# An antibody Fv against the small subunit of exodeoxyribonuclease 7

The surface covered by this antibody was mostly helical, with a few small hydrophobic side chains set among arginines and acidic residues, and a loop running alongside. It belonged to the exodeoxyribonuclease 7 small subunit from Advenella. Binding was never measured; all structures and outcomes here were computed.

Target sequence: MTENAKTDTVALPDQFEAALGELESIVTQMEDNSMSLEASIAAYERGVRLARVCQDKLDTAEQQISVLRNNMLVPLGETGSSES

Starting antibody: VH: QVQLVESGGGVVRPGRSLRLSCAASGFTFSKYGFNWVRQAPGKGLEWVAYINSDGSKKYYRDSVKGRFTISRDDSKNTLYLQMNSLRTEDTAVYYCARNALGGFFLDFINTTIKVWGLGTTVTVSS VL: DIVMTQSPLSLSVTPGEPASISCRSSQSLLDIDFFTDVDWYLQKPGHSPQLLIYLDSVRASGVPDRFSGSGSGTEYTLKISRVEAEDVGVYYCMQNSPYSRTFGQGTKLEIK

Folding the sequences together gives this model.
């Protein structure tokens, strides 16, 4: 009896690059059209979870970049006096 | 910065109504699902209601079903909780809470709560 | 409704020592919905809850690596490898099904 992928899997990666790398590998495997139906379902399920990690890390990075740009631009805004 | 600010709490007698509001800023409101979560004095967290990103799905804990209505007004970036027929056991701090991820395809799948407001206090007493 | 039962309900820990909090669901979350997971929250005294762990084991942004989550089915665990003074508060697990979300009762962590 084959266990569910969730019970057999290693924990999801915490880092964007690792999550994206694994997601890309899964997509490549599915494109090769060599997987059984059960393996394809498991790959899809894990891929969705990896995409959630990737999306969360991108959203976080976008917010951090916005804060950095604002901090960097405040001194420039003073010198430029052009506003807004 | 992403921010949620609740208002509309107060002291009311049993059987009365209140409407809570949650003003959102710092993100695209229409891309996200939202929750109300409450916490009675000295007690743990209790999920109350959920509304998905396009408002087509709403879910409630059993004890408030038929009395509370969650709604959203995307033009005002505001989430609401209409609380009717209030009971003493509804006394709590009510938090507005946003899901971690937006987008139609992931909205139903992603029910993780990430962004919390400061809460507004509702006291129901005679 | 899925009941989430936390153990212990209270912890008193010497700084630098590990801590472990378990959460048991009344039925296997694998049987509920393909995407149903356990999330973990910390509510520090006087504050709103904050997300620590999602998808059973993924740390939220800014969460130190001394926090880890694991589990599957009915048994889920949050571990803190070395407790620090800032870790004081109440920890909650939550199952995040799209139809009904339920929190555990909470585990109060205090410094000894």
């Amino acid at each position: 009896m084959t266990e569910n992928a969730k019970t057999d899997t290693v924990a999801l990666p915490d880092q964007f690059e690792a999550a994206l790398g694994e997601l890309e590998s899964i997509v490549t495997q599915m494109e090769d059209n060599s997987m059984s139906l059960e393996a394809s379902i498991a790959a899809y399920e894990r891929g969705v979870r990896l995409a959630r990690v990737c999306q969360d890390k991108l959203d976080t990075a976008e917010q951090q970049i916005s804060v950095l740009r604002n901090n960097m631009l405040v001194p420039l805004g003073e010198t430029g006096s052009s506003e807004s | 910065q992403v921010q949620l600010v609740e208002s509309g709490g107060g002291v009311v007698r049993p059987g009365r109504s209140l409407r809570l509001s949650c003003a959102a800023s710092g993100f695209t409101f229409s891309k996200y699902g939202f929750n109300w979560v409450r916490q009675a004095p000295g007690k743990g967290l209790e999920w109350v209601a959920y509304i998905n990103s396009d408002g087509s799905k709403k879910y409630y804990r059993d004890s408030v079903k038929g009395r509370f209505t969650i709604s959203r007004d995307d033009s005002k970036n505001t989430l609401y909780l209409q609380m009717n027929s209030l009971r003493t056991e509804d006394t709590a701090v009510y938090y507005c809470a946003r899901n971690a991820l937006g987008g139609f395809f992931l909205d139903f799948i992603n029910t993780t709560i990430k962004v919390w407001g400061l809460g507004t206090t509702v006291t129901v007493s005679s | 409704d899925i009941v989430m039962t936390q153990s212990p309900l209270s912890l008193s820990v010497t700084p630098g020592e590990p801590a472990s909090i378990s959460c048991r669901s009344s039925q296997s979350l694998l049987d509920i919905d393909f995407f149903t997971d356990v999330d973990w929250y910390l509510q520090k005294p006087g504050h709103s809850p904050q997300l620590l762990i999602y998808l059973d084991s993924v740390r939220a942004s800014g969460v130190p690596d001394r926090f880890s989550g694991s589990g599957s089915g009915t048994e889920y665990t949050l571990k803190i490898s070395r407790v620090e003074a800032e870790d004081v508060g109440v920890y909650y697990c939550m199952q995040n099904s799209p139809y009904s979300r339920t929190f555990g009762q909470g585990t109060k962590l205090e410094i000894k």

Numbering is sequential along each chain, and antibody residues are marked heavy or light. At the start, light D37 paired with target R49 and R52, while heavy K114 and light Y54 engaged target D56. Light L55 and V58 rested against target L12.

## Trial 1: light F35->K / light Y54->N

With light F35->K and light Y54->N, computed binding fell far below that of the starting design. Light F35, in CDR-L1, had covered target V48, and light Y54, in the framework, had lain against target D56 and hydrogen-bonded to it. The variant could not be placed reliably, so its contacts were unknown and neither change could be singled out.

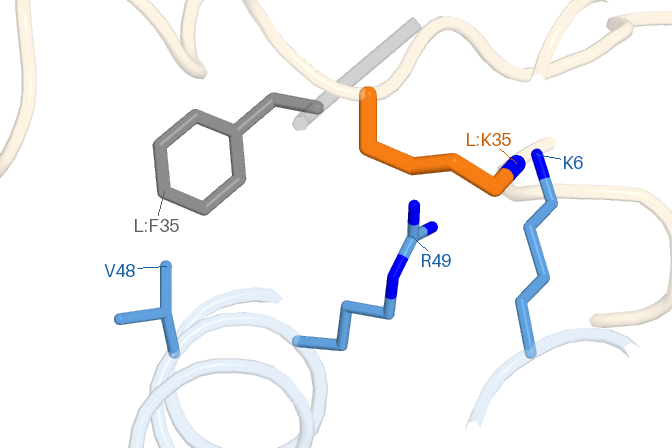
Light F35->K, overlaid on the earlier pose near target K6, V48 and R49, with the old side chain gray, the new one orange and target residues blue. The close-ups each come from a single predicted structure, whose polar contacts are dashed; the discussion ignores those that don't recur across predictions.

## Trial 2: light F35->L / light L55->K

Light F35->L with light L55->K made the antibody much less likely to bind, by the model. Again no dependable pose emerged. Light L55, in CDR-L2, had nestled against target L12, R49 and R52, so a lysine there may have been repelled by the arginines. Removing the light F35 ring from target V48 could also have contributed.

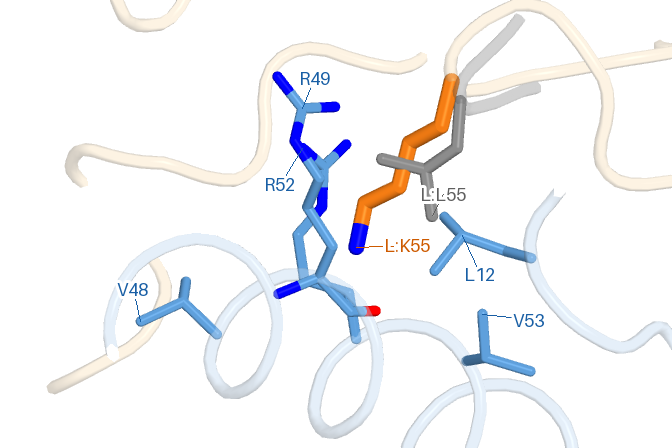
Light L55->K, overlaid on the earlier pose beside target L12, R49 and R52.

## Trial 3: light L30->D / light F35->V

The modelled interface improved with light L30->D and light F35->V, both in CDR-L1. The aspartate kept the leucine's contact with target K6 and added a salt bridge, a plausible source of the gain. The smaller valine left target V48 and only grazed R52, but light F34 took up contact with V48, and heavy I109 reached R52. Both changes were carried forward.

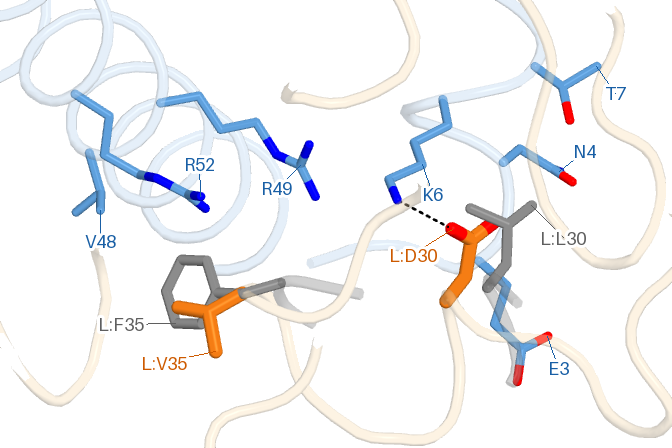
Light L30->D and light F35->V, with target K6, V48 and R52.

## Trial 4: heavy G103->P / heavy F105->M

Computed binding went up when CDR-H3 received heavy G103->P and heavy F105->M. The glycine had made no lasting contact, whereas proline lay against target A51, R52 and Q55. Its ring supplied nonpolar surface and may also have stiffened the loop. Heavy L106 gained contact with target V48, while neither side chain at heavy 105 engaged the target steadily. The pair was kept.

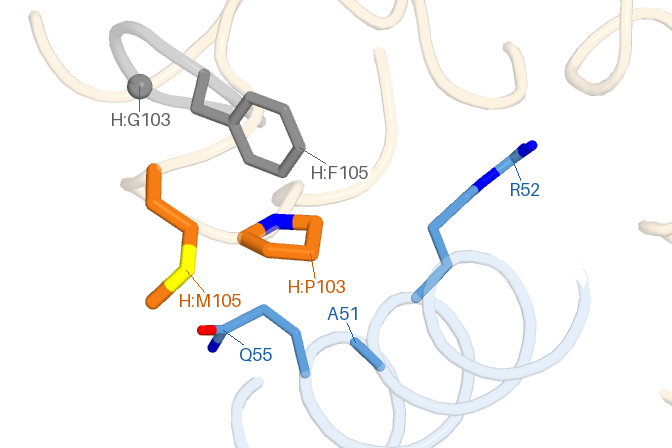
Heavy G103->P and heavy F105->M near target A51, R52 and Q55, with the old binder overlaid on the new pose.

## Trial 5: light D30->Y / light D33->L

Light D30->Y and light D33->L caused the modelled interface to deteriorate sharply. In the best design so far, light D30 now only brushed target N4; the tyrosine brushed target E45 instead. Light position 33 had no stable contact either way. Nearby, light F34 lost its packing against target E45 and its backbone hydrogen bond to R49, although light V35 gained contact with R49. Removing both negative charges may have unsettled CDR-L1 beside this basic part of the target.

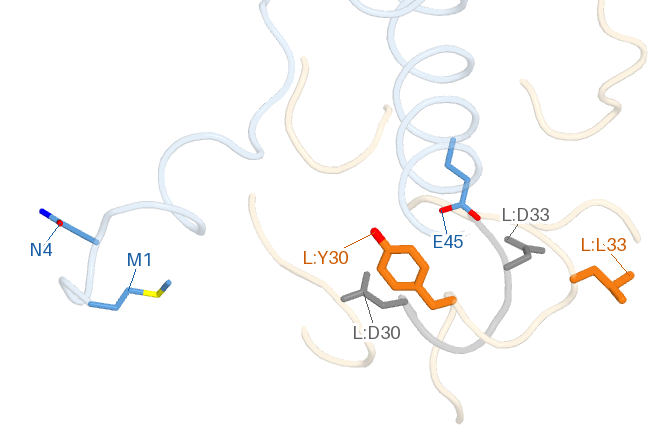
Light D30->Y and light D33->L, with target M1, N4 and E45.

## Trial 6: heavy F108->G / light D56->E / light A60->S

Together, heavy F108->G, light D56->E and light A60->S raised computed binding. Light D56 had no persistent partner at this stage, but glutamate, longer by one methylene, formed a salt bridge with target R49. Neither heavy G108 nor light S60 held a contact. Heavy L106 and the light V35 backbone both engaged target R52, while light F34 lost its backbone hydrogen bond to R49. The salt bridge offered the simplest explanation, though it was not tested alone. All three changes were retained.

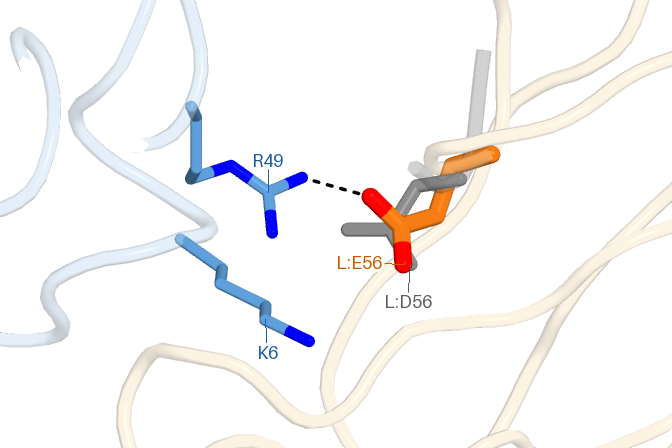
Light D56->E, with target K6 and R49.

## Trial 7: heavy G102->D / light V58->E

Computed binding dropped steeply with heavy G102->D and light V58->E. The glutamate still lay against target L12 and V53, as valine had, but brought a charge to this hydrophobic patch, close to the similarly charged target D14. Repulsion and the cost of shedding water probably both counted against it. Heavy D102 found no steady partner, the pose shifted, and heavy L106 left target V48 and R52.

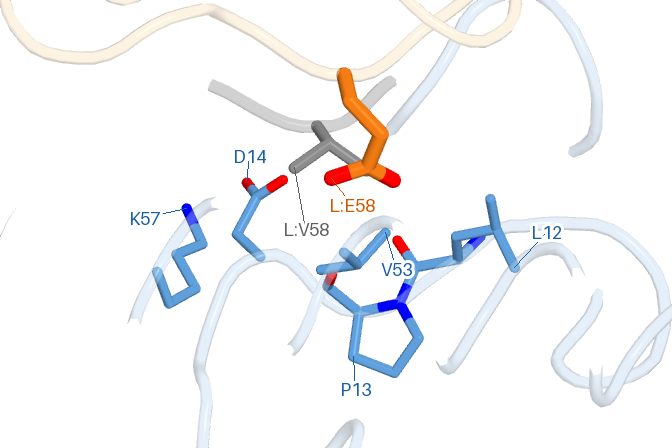
Light V58->E, with target L12, D14 and V53.

## Trial 8: heavy Y32->T / heavy A100->V / light S57->R

Heavy Y32->T, heavy A100->V and light S57->R left computed binding essentially unchanged. Threonine gave up the tyrosine's hydrogen bond and packing with target D59, while the valine spread across target Q55, D56 and D59. The arginine reached target V10 but approached the like charge of target R49. Gains and losses may have cancelled in the shifted pose, and the changes were not kept.

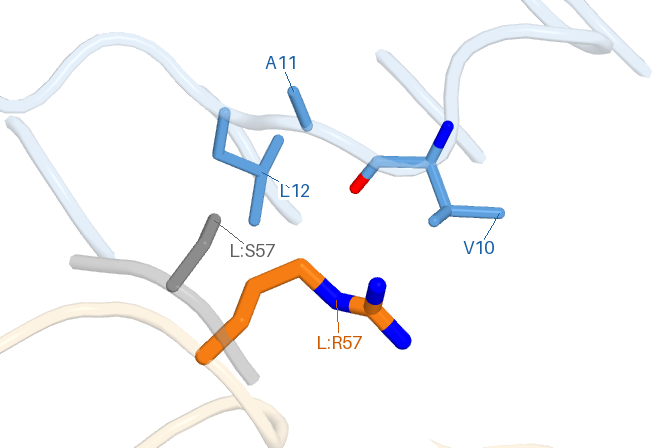
Light S57->R, with target V10, A11 and L12.

## Trial 9: heavy P103->L / heavy G108->L

The antibody became less likely to bind, by the model, with heavy P103->L and heavy G108->L. Heavy L103 kept the proline's contact with target A51 but not R52, and heavy L108 found no lasting contact. Heavy L106 also came away from target V48 and R52, suggesting that the proline, the glycine or both had helped shape CDR-H3.

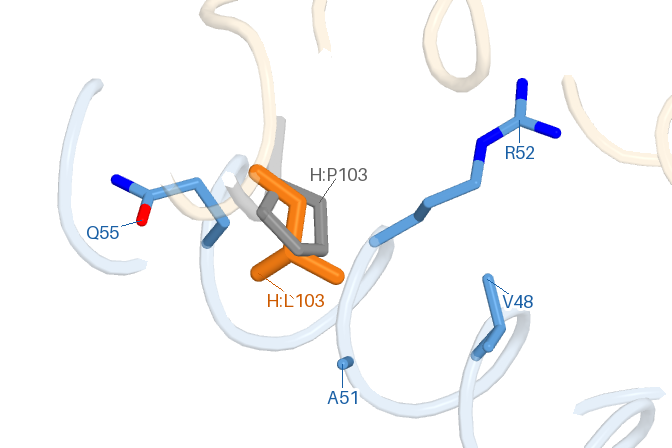
Heavy P103->L, with target V48, A51, R52 and Q55.

## Trial 10: heavy P103->L / heavy M105->F / light F34->I

Combining heavy P103->L, heavy M105->F and light F34->I lowered computed binding. This time heavy L103 covered target A51, R52 and Q55, and light I34 preserved the contacts with target E45 and V48. However, heavy M105 had by now settled against target V48, whereas phenylalanine only skimmed A51. Heavy L106 again lost target R52, so the cost may have lain in the fit of the loop as a whole.

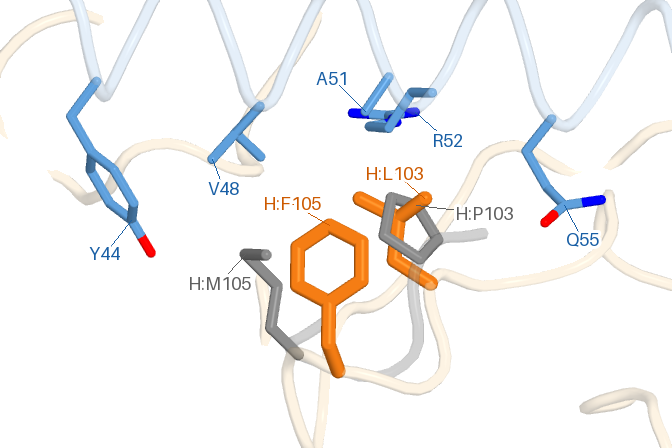
Heavy P103->L and heavy M105->F, with target V48, A51, R52 and Q55.

## Trial 11: heavy G102->Y / light V58->H

The modelled interface deteriorated greatly after heavy G102->Y and light V58->H. Local contacts did little to explain this: tyrosine, like glycine, hardly reached target Q55, and histidine kept target L12 and V53 while adding a hydrogen bond to the P13 backbone. The extra bulk may have acted at a distance, since heavy L106 and light V35 lost their hold on target R52, and heavy K114 its hydrogen bond to target T60.

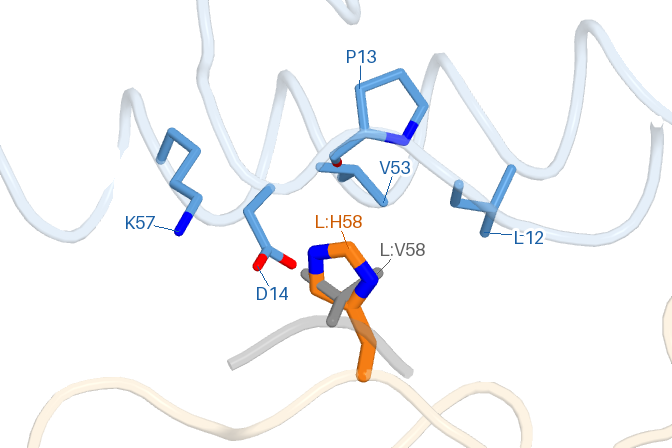
Light V58->H, with target L12, P13 and V53.

## Trial 12: light D30->S / light F34->H / light V58->L

Computed binding went down with light D30->S, light F34->H and light V58->L. Serine forfeited the salt bridge to target K6, which was present in the best design so far. Histidine hydrogen-bonded to target E45 but no longer covered V48. Leucine kept target L12 and V53 and extended to D14, perhaps crowding light R59, which lost its salt bridge there.

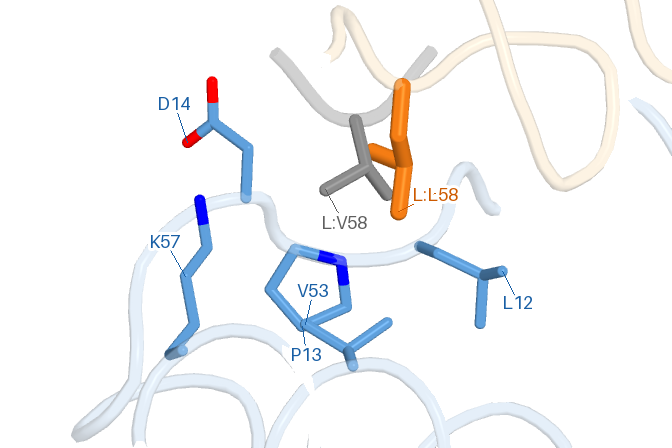
Light V58->L, with target L12, D14 and V53.

## Trial 13: heavy F27->Y / heavy T112->D / light Y54->L

By the model, heavy F27->Y, heavy T112->D and light Y54->L made binding less likely. Heavy D112 turned a hydrogen bond with target R52 into a salt bridge, and heavy Y27 lost only a faint contact with target Q63. Light L54 still touched target D56 but lacked the tyrosine's hydrogen bond. That loss, or the accompanying shift in pose, may have outweighed the new charge pair.

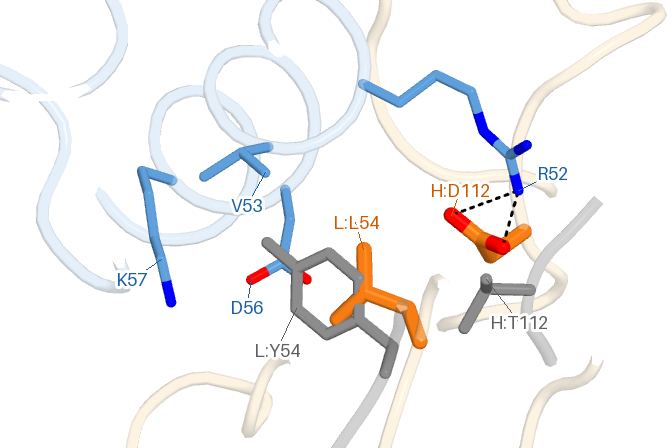
Light Y54->L and heavy T112->D, with target R52 and D56.

## Trial 14: heavy L101->R / heavy P103->L / light F34->L

With heavy L101->R, heavy P103->L and light F34->L, the modelled interface deteriorated. Heavy R101 retained target Q55 and D59, and heavy L103 retained target A51 and R52. Light L34 stayed on target E45 but exchanged V48 for I41 and Y44, while neighbouring light V35 lost its backbone hydrogen bond to R52. The contacts pointed toward CDR-L1, without excluding a cost from the heavy changes.

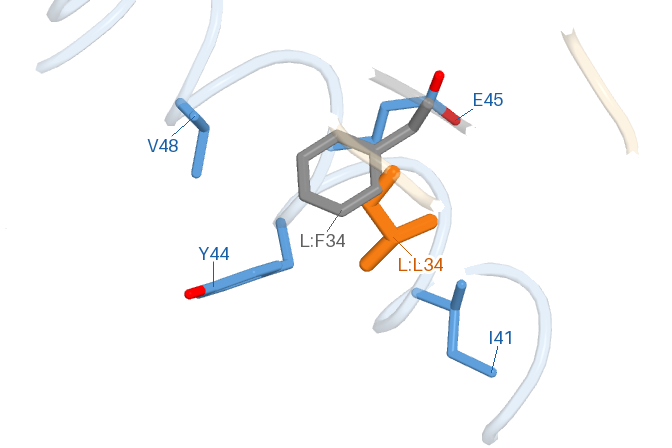
Light F34->L, with target I41, Y44, E45 and V48.

## Trial 15: heavy P103->E / light D37->Y

Heavy P103->E and light D37->Y produced a large fall in computed binding. Glutamate lost the proline's contacts with target A51 and R52, and tyrosine could only lean on R52 where aspartate had formed a salt bridge. The pose shifted, and contacts with target V48 and V53 were lost. Disturbing the same arginine from both chains was a likely cause.

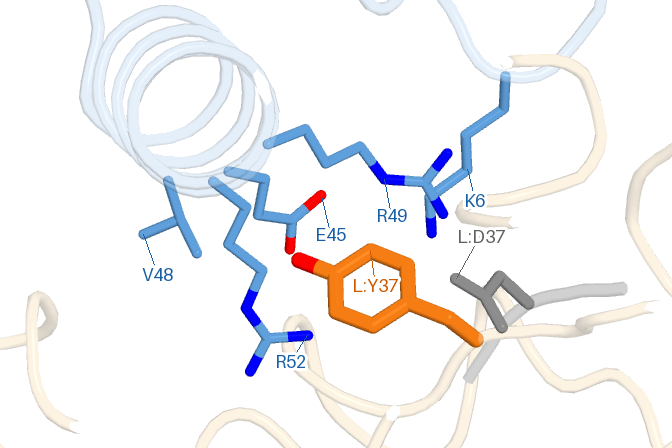
Light D37->Y, with target V48, R49 and R52.

## Trial 16: heavy L101->G / heavy P103->L

The variant carrying heavy L101->G and heavy P103->L was less likely to bind, by the model. Without a side chain, heavy G101 scarcely reached target Q55 and D59. Heavy L103 met target L58 in place of A51 and R52, and heavy L106 lost target V48 and R52. A more flexible CDR-H3 may have sat less securely on the helix.

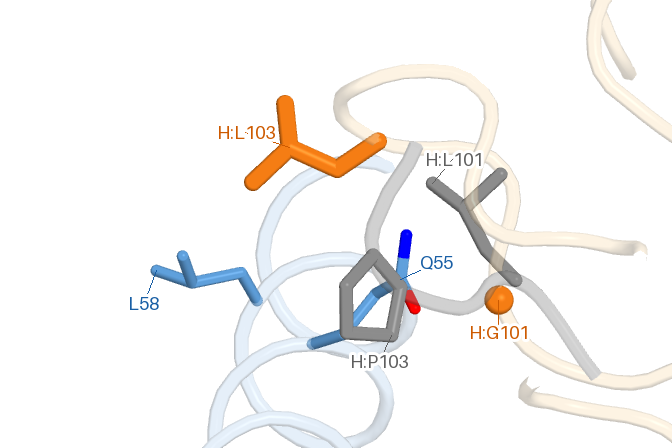
Heavy P103->L and heavy L101->G near target Q55 and L58, with the old binder overlaid on the new pose.

## The resulting design

The best design overall came from trial 6. It carried heavy G103->P / F105->M / F108->G and light L30->D / F35->V / D56->E / A60->S. Its computed binding was far above that of the start, although the predicted interface was only moderately certain.

Final antibody: VH: QVQLVESGGGVVRPGRSLRLSCAASGFTFSKYGFNWVRQAPGKGLEWVAYINSDGSKKYYRDSVKGRFTISRDDSKNTLYLQMNSLRTEDTAVYYCARNALGPFMLDGINTTIKVWGLGTTVTVSS VL: DIVMTQSPLSLSVTPGEPASISCRSSQSLDDIDFVTDVDWYLQKPGHSPQLLIYLESVRSSGVPDRFSGSGSGTEYTLKISRVEAEDVGVYYCMQNSPYSRTFGQGTKLEIK

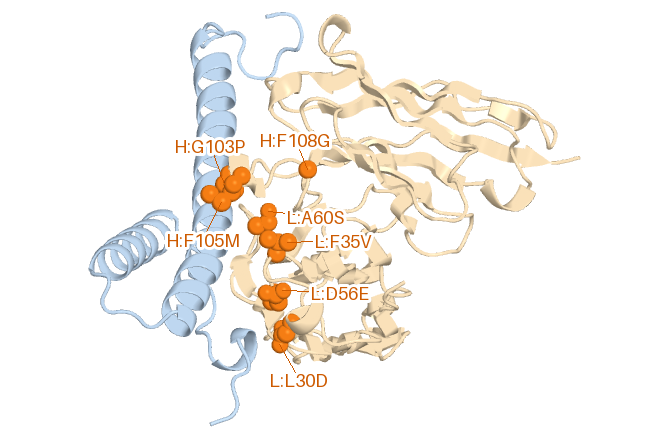
The whole final complex, with the target pale blue, the binder pale orange and side chains that differ from the start as orange spheres.

## What this target wants from a binder

The predictions favored complementary charges: light D30, E56 and D37 opposite target K6, R49 and R52, and light R59, heavy K114 and heavy R98 opposite target D14, D56 and D59. Hydroxyl-bearing heavy Y32, heavy T112 and light Y54 added hydrogen bonds. Between these, the model preferred nonpolar cover, with light F34 and heavy M105 and L106 on target V48, heavy L101 and P103 along the helix, and light L55 and a compact V58 against target L12.

Because changes came in groups, the warnings remained inferences. Every variant that replaced heavy P103 or enlarged light V58 lost predicted binding. The predictions also argued against placing like charges near target D14 or R52, removing the polar groups of light D30, D37 or Y54, and loosening the hold that both chains had on target R52.